Reading Mutations at the Interface Between a Nanobody and a Phage Protein

The target is a phage protein from Enterobacterales, possibly one domain of a longer chain: MGEIKTKRESRRLSSTLIDTGLELVAKRSEIEGVSKDTAKRHAAAIRGVVHALGGTRSRVIKPGSWVALYARSDSTSTVISNMKFAAVIFEWAGCQQYEDSKFYSDIAIAIRTALAVRG
The binder is a nanobody, numbered sequentially along the chain shown, and it starts as: QVQLVESGGGLVQAGGSLRLSCAASGSIGSILLMGWYRQAPGKQRELVATIDDDGVTYYADSVKGRFTISRDNAKNTVYLQMNSLKPEDTAVYYCRHYVLINNLVKQYWGQGTQVTVSS

Co-folded model of the target and the binder:
């Protein structure tokens, strides 16, 4: 697996998380053979949820931030769908040999925890 | 089981202030998000304000600058300070918590407290 970002940038990714997410979508599409149409949908999902969340590293790994996102949204089903796609991308990235693989795994865990809703 | 108890509602003149409190009790897991909603007669319930476990807040445009949400984590209590009240703020105010219990996000509502703003 190639490096997706420089080591210094990966530690301070909060302001560029959208760009990183989009690069991960493209890398996953290339490696796993995902169609361009599916990759466009995943890219849109990343833009939608990360933009609304603010993109800081400390916020994206906390389930409460993701709960706040869908709790305040006008279109809860769209936000939840976008969160599911984002979780797929970051979960995949957490299984790669990237320097920030633990960070990506932590994001996916936070999203899936927020989505594990009863009642 | 989590129970939410609101207090602090009442009748106030326009331009006045009220402070709502919502205390959580019972077997509480991690509180991910706390918030206030309101429902005016003949209207749908609307989000007023939220505060997450990092203290990051959100406000509806209609209350921004006049209302302040805050919390006391030691007491599992969320507050809504309502200043410069208007007749349009008249509603039943509901406390809502999102709580992580056994890796599931559960939602709890209080019974509501009436706020009436007279002109």
């Amino acid at each position: 697996m190639g490096e997706i970002k420089t080591k210094r940038e990966s530690r301070r990714l909060s302001s560029t998380l959208i760009d990183t997410g989009l690069e991960l979508v493209a890398k996953r599409s290339e490696i796993e053979g995902v169609s361009k149409d599916t990759a466009k949908r995943h890219a849109a999902a990343i833009r939608g949820v990360v933009h609304a969340l603010g993109g800081t590293r400390s916020r994206v790994i906390k389930p409460g931030s993701w709960v706040a996102l869908y709790a305040r949204s006008d279109s809860t089903s769209t936000v939840i769908s976008n969160m599911k796609f984002a979780a797929v991308i970051f979960e995949w990235a957490g299984c790669q040999q990237y320097e920030d693989s633990k960070f990506y795994s932590d994001i996916a865990i936070a999203i899936r925890t927020a989505l594990a809703v009863r009642g | 089981q989590v129970q939410l108890v609101e207090s602090g509602g009442g009748l106030v003149q326009a331009g006045g202030s009220l402070r709502l409190s919502c205390a959580a009790s019972g077997s509480i897991g991690s509180i991910l998000l706390m918030g206030w909603y309101r429902q005016a007669p003949g209207k749908q319930r609307e989000l007023v304000a939220t505060i997450d476990d990092d203290g990051v807040t959100y406000y509806a445009d209609s209350v921004k600058g006049r209302f302040t949400i805050s919390r006391d984590n030691a007491k599992n209590t969320v507050y809504l300070q309502m200043n410069s009240l208007k007749p349009e703020d008249t509603a039943v105010y509901y406390c809502r918590h999102y709580v992580l219990i056994n890796n599931l996000v559960k939602q709890y509502w209080g019974q509501g407290t009436q706020v009436t703003v007279s002109s």
Structures and outcomes alike are computed, not measured, so read every binding effect below as a prediction.

Would aspartate 52 to glutamate, together with lysine 106 to tyrosine, be a step backward for this binder?

No, a step forward: predicted binding improves, and the double mutant becomes the parent sequence, the running best that the next round builds on. Residue 52 sits in the second binding loop (CDR2), where Asp52 only grazes the target's Gly64. Glu52 forms a salt bridge with target Arg59 and rests against Ala68. In the third loop (CDR3), Lys106 hardly meets target Arg118, while Tyr106 lies against it. The binder's Tyr37 also gains a hydrogen bond to the backbone of target Ala71. Charge probably helps, since an acid now faces one arginine and a lysine has left the neighbourhood of another.

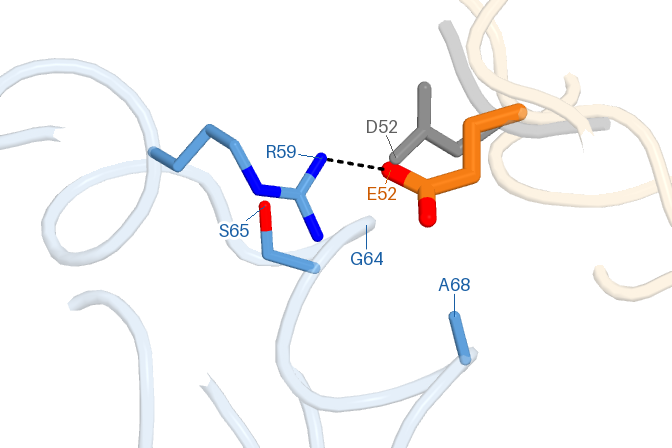
Aspartate 52 to glutamate beside target residues Arg59, Gly64, Ser65 and Ala68, with the old side chain gray, the new one orange and the target blue. Dashes in these pictures mark polar contacts in a single prediction; only those that persist from model to model count as bonds in the text.

Comment on whether tyrosine 98 to phenylalanine, made with leucine 104 to isoleucine, favours or disfavours binding to the target.

The pair is predicted to favour binding, and it passes into the parent sequence. Both positions are in CDR3. Tyr98 touches target Val67, Tyr70 and Ala71; Phe98 keeps all three and adds Val117. Ile104 gives up Leu104's contact with Ala116 but stays against Arg118. Nearby, a backbone hydrogen bond between binder Val105 and Ala116 disappears, and one between Gln107 and Arg118 appears. Losing a polar hydroxyl probably suits the largely nonpolar surroundings of residue 98, though this round cannot separate the two mutations.

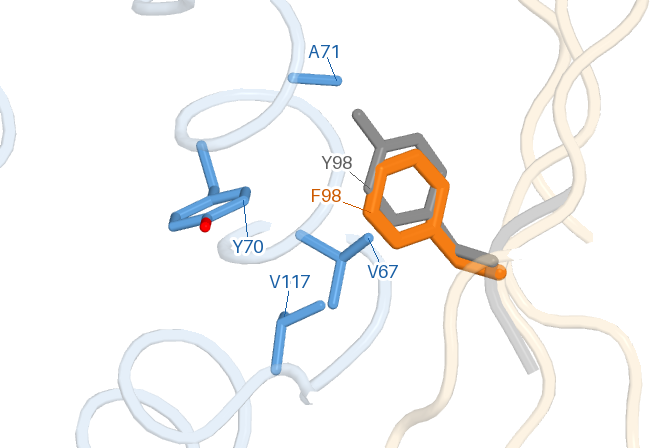
Tyrosine 98 to phenylalanine beside target residues Val67, Tyr70, Ala71 and Val117.

What happens to affinity for the target when leucine 33 to isoleucine and tyrosine 58 to threonine are introduced into the binder?

Predicted affinity falls, so the parent sequence stays as it was. Residue 33, in the first loop (CDR1), meets target Val67 and Ala68 as either leucine or isoleucine. Residue 58, in CDR2, lies against target Arg72 as either tyrosine or threonine. The list of partners is therefore unchanged and does not explain the loss. One possible reason is size: threonine is smaller than tyrosine and has no aromatic ring, so it may cover Arg72 less well.

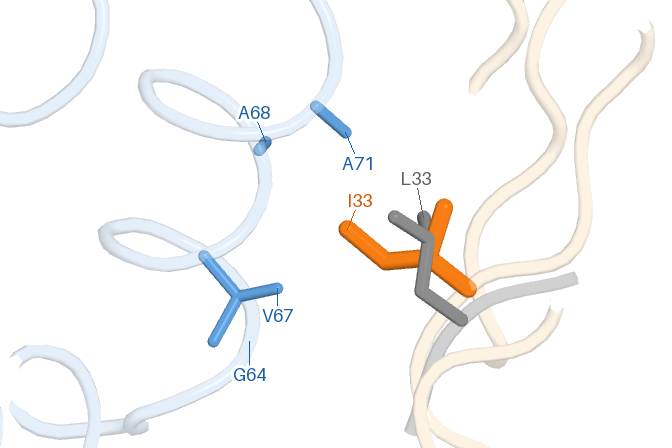
Leucine 33 to isoleucine beside target residues Gly64, Val67, Ala68 and Ala71.

Does the combination of leucine 100 to isoleucine and valine 105 to alanine strengthen or weaken the complex with the target?

It does neither: the prediction is about level with the parent sequence, which is kept. In CDR3, residue 100 is only marginally in contact with target Thr113, whether leucine or isoleucine. Val105 touches Val67 and Val117 and shares a backbone-to-backbone hydrogen bond with Arg118. Ala105 loses Val67 but keeps the other two. The smaller side chain appears to be tolerated here, perhaps because the backbone bond does not depend on it.

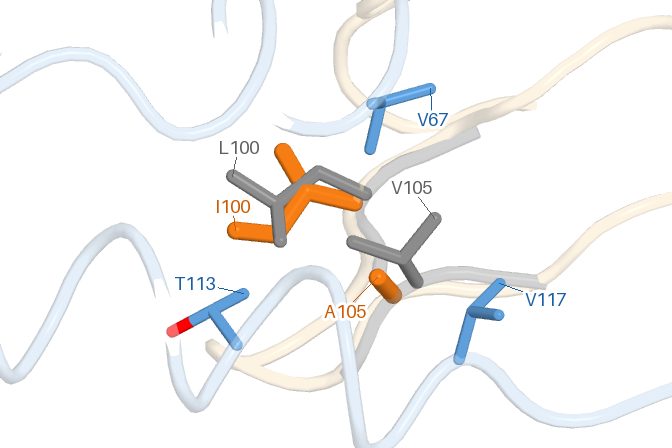
Valine 105 to alanine and leucine 100 to isoleucine beside target residues Val67, Thr113 and Val117.

For binding to the target, is the variant with leucine 33 to valine and glutamine 107 to serine an upgrade or a downgrade?

An upgrade, by prediction, and both mutations join the parent sequence. Val33 keeps Leu33's contacts with target Val67 and Ala68 and adds Gly64. In CDR3, Gln107 rests against Val117 and Gly119. Ser107 gives up that contact but keeps two hydrogen bonds, one between its backbone and that of Arg118, the other from its side chain to the backbone of Gly119. The binder's Arg96 now also bonds to Gly119's backbone. Serine may suit the spot because it is small yet still polar, but the gain belongs to the pair.

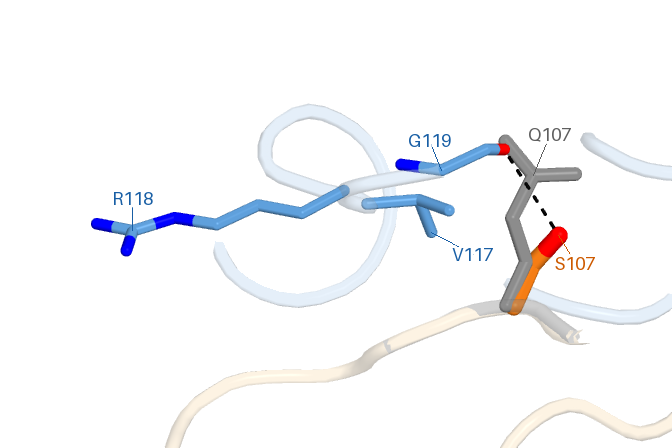
Glutamine 107 to serine beside target residues Val117, Arg118 and Gly119.

Does changing phenylalanine 98 to tyrosine and serine 107 to aspartate improve complementarity at the interface with the target?

No, binding is predicted to worsen, and the parent sequence is unchanged. Tyr98 keeps Val67, Tyr70 and Ala71 but loses Val117. Asp107 drops both of Ser107's hydrogen bonds and is left at the fringe of Arg118 and Gly119, while Arg96 loses its bond to Gly119. Leu100 settles against Thr113 and Val105 forms a backbone bond with Ala116, without making up the difference. The lost hydrogen bonds are a likely cause. Aspartate's charge is opposite to Arg118's, yet no salt bridge forms.

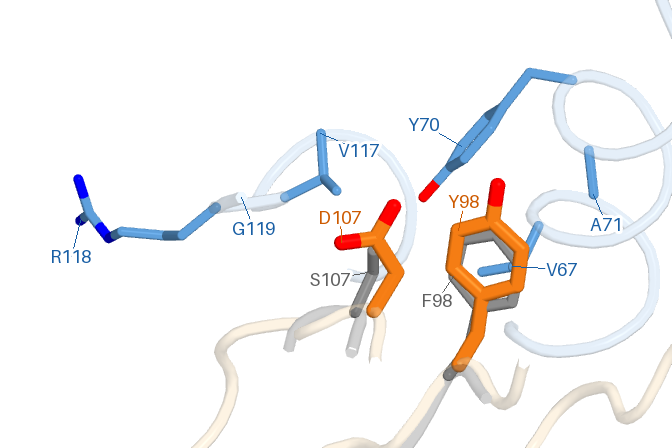
Phenylalanine 98 to tyrosine and serine 107 to aspartate beside target residues Val67, Tyr70, Ala71, Val117, Arg118 and Gly119.

Would tyrosine 106 to valine, paired with serine 107 to lysine, be a step backward for this binder?

Yes, predicted binding worsens, and the parent sequence holds its place. Tyr106 lies against target Arg118, but Val106 scarcely reaches it. Lys107 gains contact with Val117 and Gly119 and keeps the backbone bond to Arg118, yet Ser107's side-chain bond to Gly119 is gone, as is Arg96's. Valine is smaller than tyrosine and has no ring, which probably leaves Arg118 less covered.

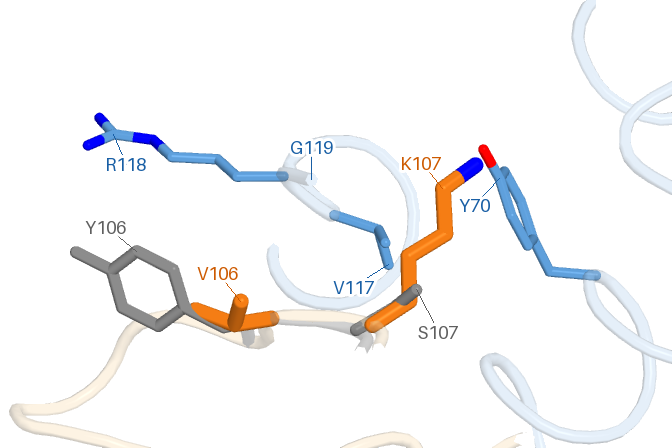
Serine 107 to lysine and tyrosine 106 to valine beside target residues Tyr70, Val117, Arg118 and Gly119.

Comment on whether glutamate 52 to leucine, along with isoleucine 104 to glutamate, favours or disfavours binding to the target.

It strongly disfavours binding in the prediction, and neither mutation is kept. Leu52 still touches Ala68 but cannot form Glu52's salt bridge with target Arg59; the binder's Asp54 pairs with that arginine instead. Glu104 stays against Arg118 and adds a salt bridge to it. Even so, Phe98 loses Val117, and Arg96 and Ser107 both lose their bonds to Gly119's backbone. Placing a charge where a nonpolar side chain sat may cost more than the new salt bridge returns.

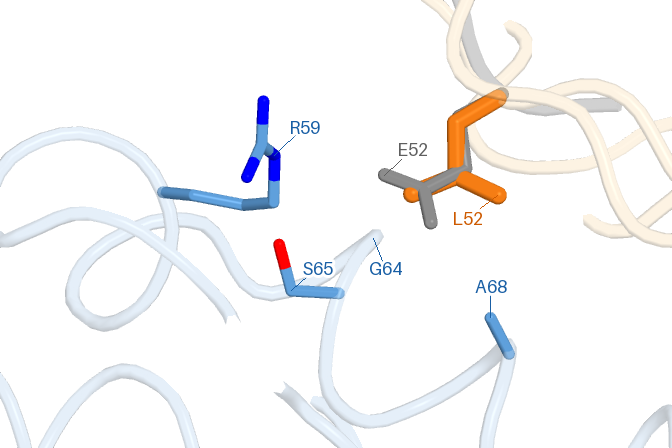
Glutamate 52 to leucine beside target residues Arg59, Gly64, Ser65 and Ala68.

What happens to affinity for the target when valine 33 to isoleucine and phenylalanine 98 to tyrosine are introduced into the binder?

Affinity is predicted to fall, leaving the parent sequence in place. Ile33 keeps Val67 and Ala68 but loses Gly64. Tyr98 keeps all four of Phe98's neighbours: Val67, Tyr70, Ala71 and Val117. Asp54 gains a salt bridge with Arg59, Val105 reaches Thr113, and Ser107 now rests against Gly119. Against that, the side-chain bonds from Arg96 and Ser107 to Gly119's backbone are lost. The tyrosine's extra hydroxyl may be unwelcome in a mostly nonpolar patch, but isoleucine could share the blame.

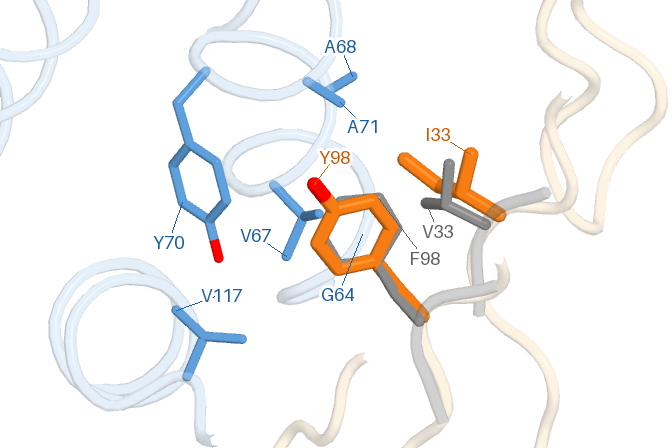
Phenylalanine 98 to tyrosine and valine 33 to isoleucine beside target residues Gly64, Val67, Ala68, Tyr70, Ala71 and Val117.

Does the combination of aspartate 53 to proline and tyrosine 58 to aspartate strengthen or weaken the complex with the target?

It weakens the complex, according to the prediction, and the parent sequence carries on. Both residues are in CDR2. Asp53 forms a salt bridge with target Lys62; Pro53 has no lasting contact with the target. Asp58 remains against Arg72 and gains a salt bridge with it. That new pairing does not rescue the variant. Uncharged proline cannot replace the attraction to Lys62, which probably accounts for part of the loss.

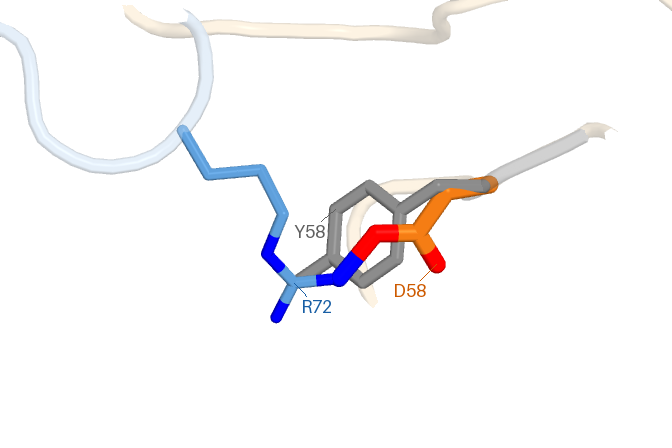
Tyrosine 58 to aspartate beside target residue Arg72.

For binding to the target, is the variant with valine 105 to arginine and tyrosine 106 to arginine an upgrade or a downgrade?

A downgrade, and a large one by prediction; the parent sequence remains. In that parent, Val105 touches Val67 and Val117 and shares a backbone bond with Arg118, while Tyr106 lies against Arg118. With two arginines, the model finds no placement reliable enough for contacts to be read. Repulsion is a reasonable suspicion, since two positive charges are brought into a region that already holds the target's Arg118.

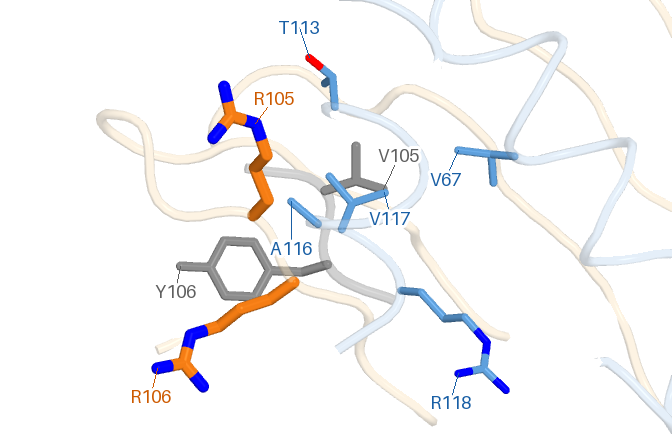
Valine 105 to arginine and tyrosine 106 to arginine beside target residues Val67, Thr113, Ala116, Val117 and Arg118.

Does changing phenylalanine 98 to aspartate and isoleucine 104 to threonine improve complementarity at the interface with the target?

No, binding is predicted to become much worse, and both mutations are dropped. Asp98 holds on to Val67 alone, losing Tyr70, Ala71 and Val117. Thr104 still meets Arg118. Val105 picks up Thr113, but Tyr37 loses its bond to Ala71's backbone, and Arg96 and Ser107 lose theirs to Gly119. A small, charged side chain is probably a poor substitute for a nonpolar ring at position 98, although threonine may contribute.

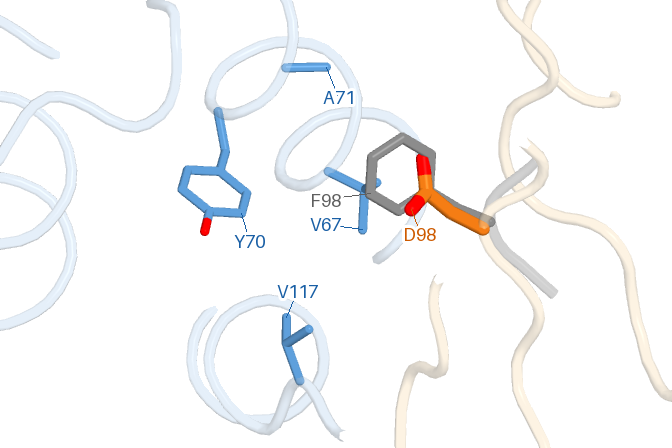
Phenylalanine 98 to aspartate beside target residues Val67, Tyr70, Ala71 and Val117.

Would phenylalanine 98 to valine, joined by valine 105 to leucine, be a step backward for this binder?

Yes, a large one in the prediction, so the parent sequence stands. Val98 is nonpolar but reaches only Val67. Leu105 trades Val67 for Thr113, keeping Val117 and the backbone bond to Arg118. Glu52 gains a hydrogen bond to Ser65 and Ser107 touches Gly119, but Val33 loses Ala68, and the bonds from Tyr37 to Ala71 and Arg96 to Gly119 vanish. Valine is probably too small to do the work of phenylalanine.

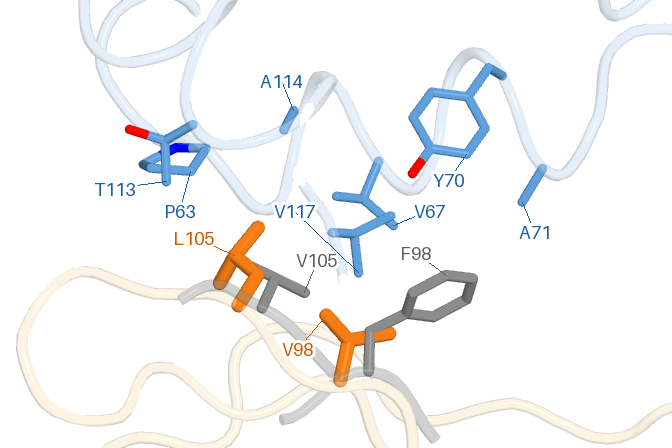
Valine 105 to leucine and phenylalanine 98 to valine beside target residues Pro63, Val67, Tyr70, Ala71, Thr113, Ala114 and Val117.

Comment on whether valine 105 to isoleucine, combined with serine 107 to glutamate, favours or disfavours binding to the target.

It disfavours binding, the prediction says, and the parent sequence is retained. Ile105 keeps every contact of Val105 and adds Thr113. Glu107 touches Val117 and Gly119 and keeps the backbone bond to Arg118, but Ser107's side-chain bond to Gly119 is lost, and so is Arg96's. Asp54 gains a salt bridge with Arg59. More contacts do not mean a better variant here; the lost hydrogen bonds at Gly119 may matter more.

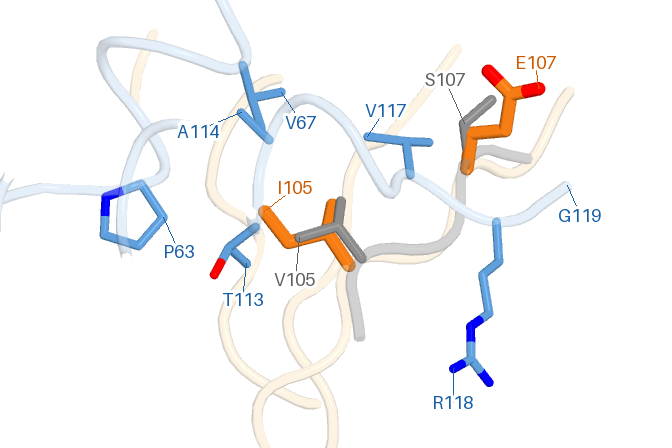
Valine 105 to isoleucine and serine 107 to glutamate beside target residues Pro63, Val67, Thr113, Ala114, Val117, Arg118 and Gly119.

What happens to affinity for the target when tyrosine 58 to phenylalanine and valine 105 to threonine are introduced into the binder?

Predicted affinity falls, and the parent sequence is not replaced. Phe58 still lies against Arg72, as Tyr58 does. Thr105 loses Val67 but keeps Val117 and the backbone bond to Arg118. Ala105 lost the same contact in an earlier round without a clear penalty, so the contacts alone do not settle the matter. Threonine's polar hydroxyl may sit poorly among nonpolar neighbours, or tyrosine's hydroxyl may be missed at position 58.

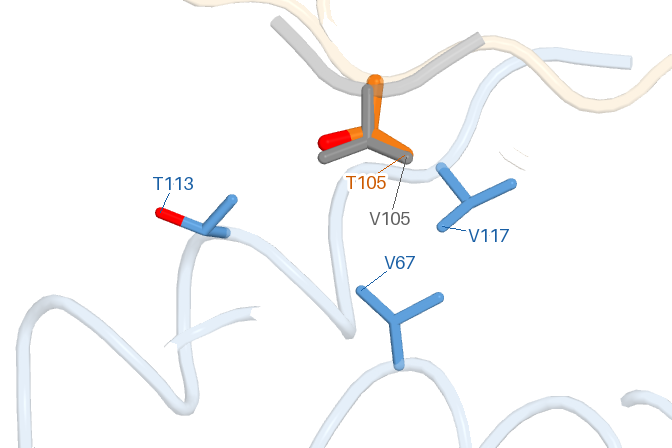
Valine 105 to threonine beside target residues Val67, Thr113 and Val117.

Does the combination of leucine 100 to arginine and serine 107 to aspartate strengthen or weaken the complex with the target?

It weakens it, again by prediction, and the parent sequence continues. The modelled binder sits differently on the target, so contacts cannot be matched one for one. Leu100 was at the margin of Thr113; Arg100 forms a salt bridge with the target's Asp106, touches Ile109 and lies near the like-charged Lys102. Asp107 has no steady partner on the target. Arginine's attraction to Asp106 may favour the shifted placement, but this is uncertain.

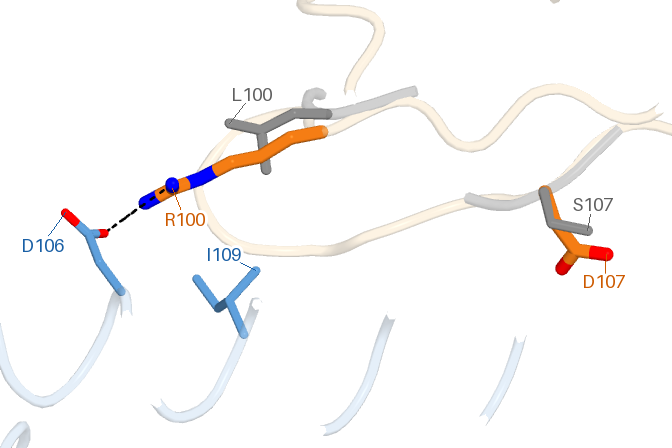
Leucine 100 to arginine and serine 107 to aspartate, with the old binder laid onto the new pose, beside target residues Asp106 and Ile109.

For binding to the target, is the variant with valine 33 to isoleucine and tyrosine 58 to arginine an upgrade or a downgrade?

A downgrade, predicted to be large, and the parent sequence is kept. Ile33 exchanges Gly64 for Ala71 while holding Val67 and Ala68. Arg58 stays against target Arg72, now with like charges close together. Asp54 switches its salt bridge from Lys62 to Arg59, and Val105 gains Thr113, but Arg96 and Ser107 lose their bonds to Gly119. Repulsion between the two arginines is a likely contributor.

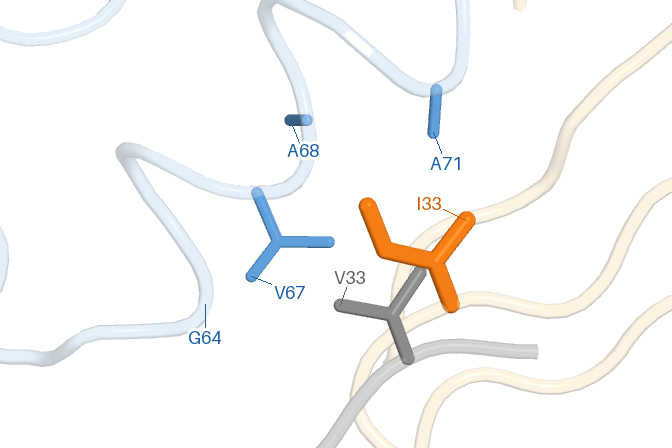
Valine 33 to isoleucine beside target residues Gly64, Val67, Ala68 and Ala71.

The best design overall is the parent sequence set by leucine 33 to valine and glutamine 107 to serine. It also carries Glu52, Phe98, Ile104 and Tyr106, and is predicted to bind far better than the starting sequence: QVQLVESGGGLVQAGGSLRLSCAASGSIGSILVMGWYRQAPGKQRELVATIEDDGVTYYADSVKGRFTISRDNAKNTVYLQMNSLKPEDTAVYYCRHFVLINNIVYSYWGQGTQVTVSS

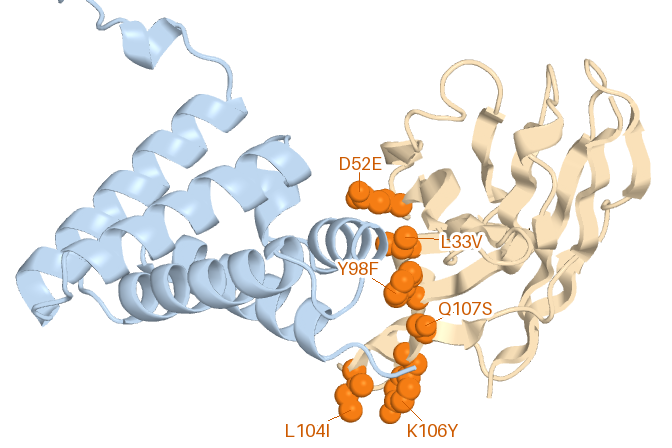
The whole final complex, with the target pale blue, the binder pale orange, and the side chains that differ from the start shown as orange spheres.

What does this target want from a binder? The predictions favor a nonpolar aromatic side chain at position 98, against Val67, Tyr70, Ala71 and Val117. Phenylalanine does best there; tyrosine, valine and aspartate all appear in weaker variants. Position 33 favors compact valine beside Gly64, Val67 and Ala68. Position 58 favors tyrosine against Arg72, since threonine, aspartate, phenylalanine and arginine all came with losses.

The target's positive charges call for acids in CDR2: Glu52 for Arg59, and Asp53 and Asp54 for Lys62, though Asp54 was never varied. At the far end of CDR3, the predictions favor isoleucine at 104, tyrosine at 106 to cover Arg118, and small, polar serine at 107 for its bonds to Arg118 and Gly119. Position 105 seems to tolerate alanine, but no substitution there brought a gain.

Avoid adding positive charge near Arg72 or Arg118, and avoid charge or lost bulk at position 98. Do not count on a new salt bridge to pay for a lost fit: Glu104 and Asp58 each formed one in a weaker variant. Because mutations came in pairs, these lessons about single positions remain inferences.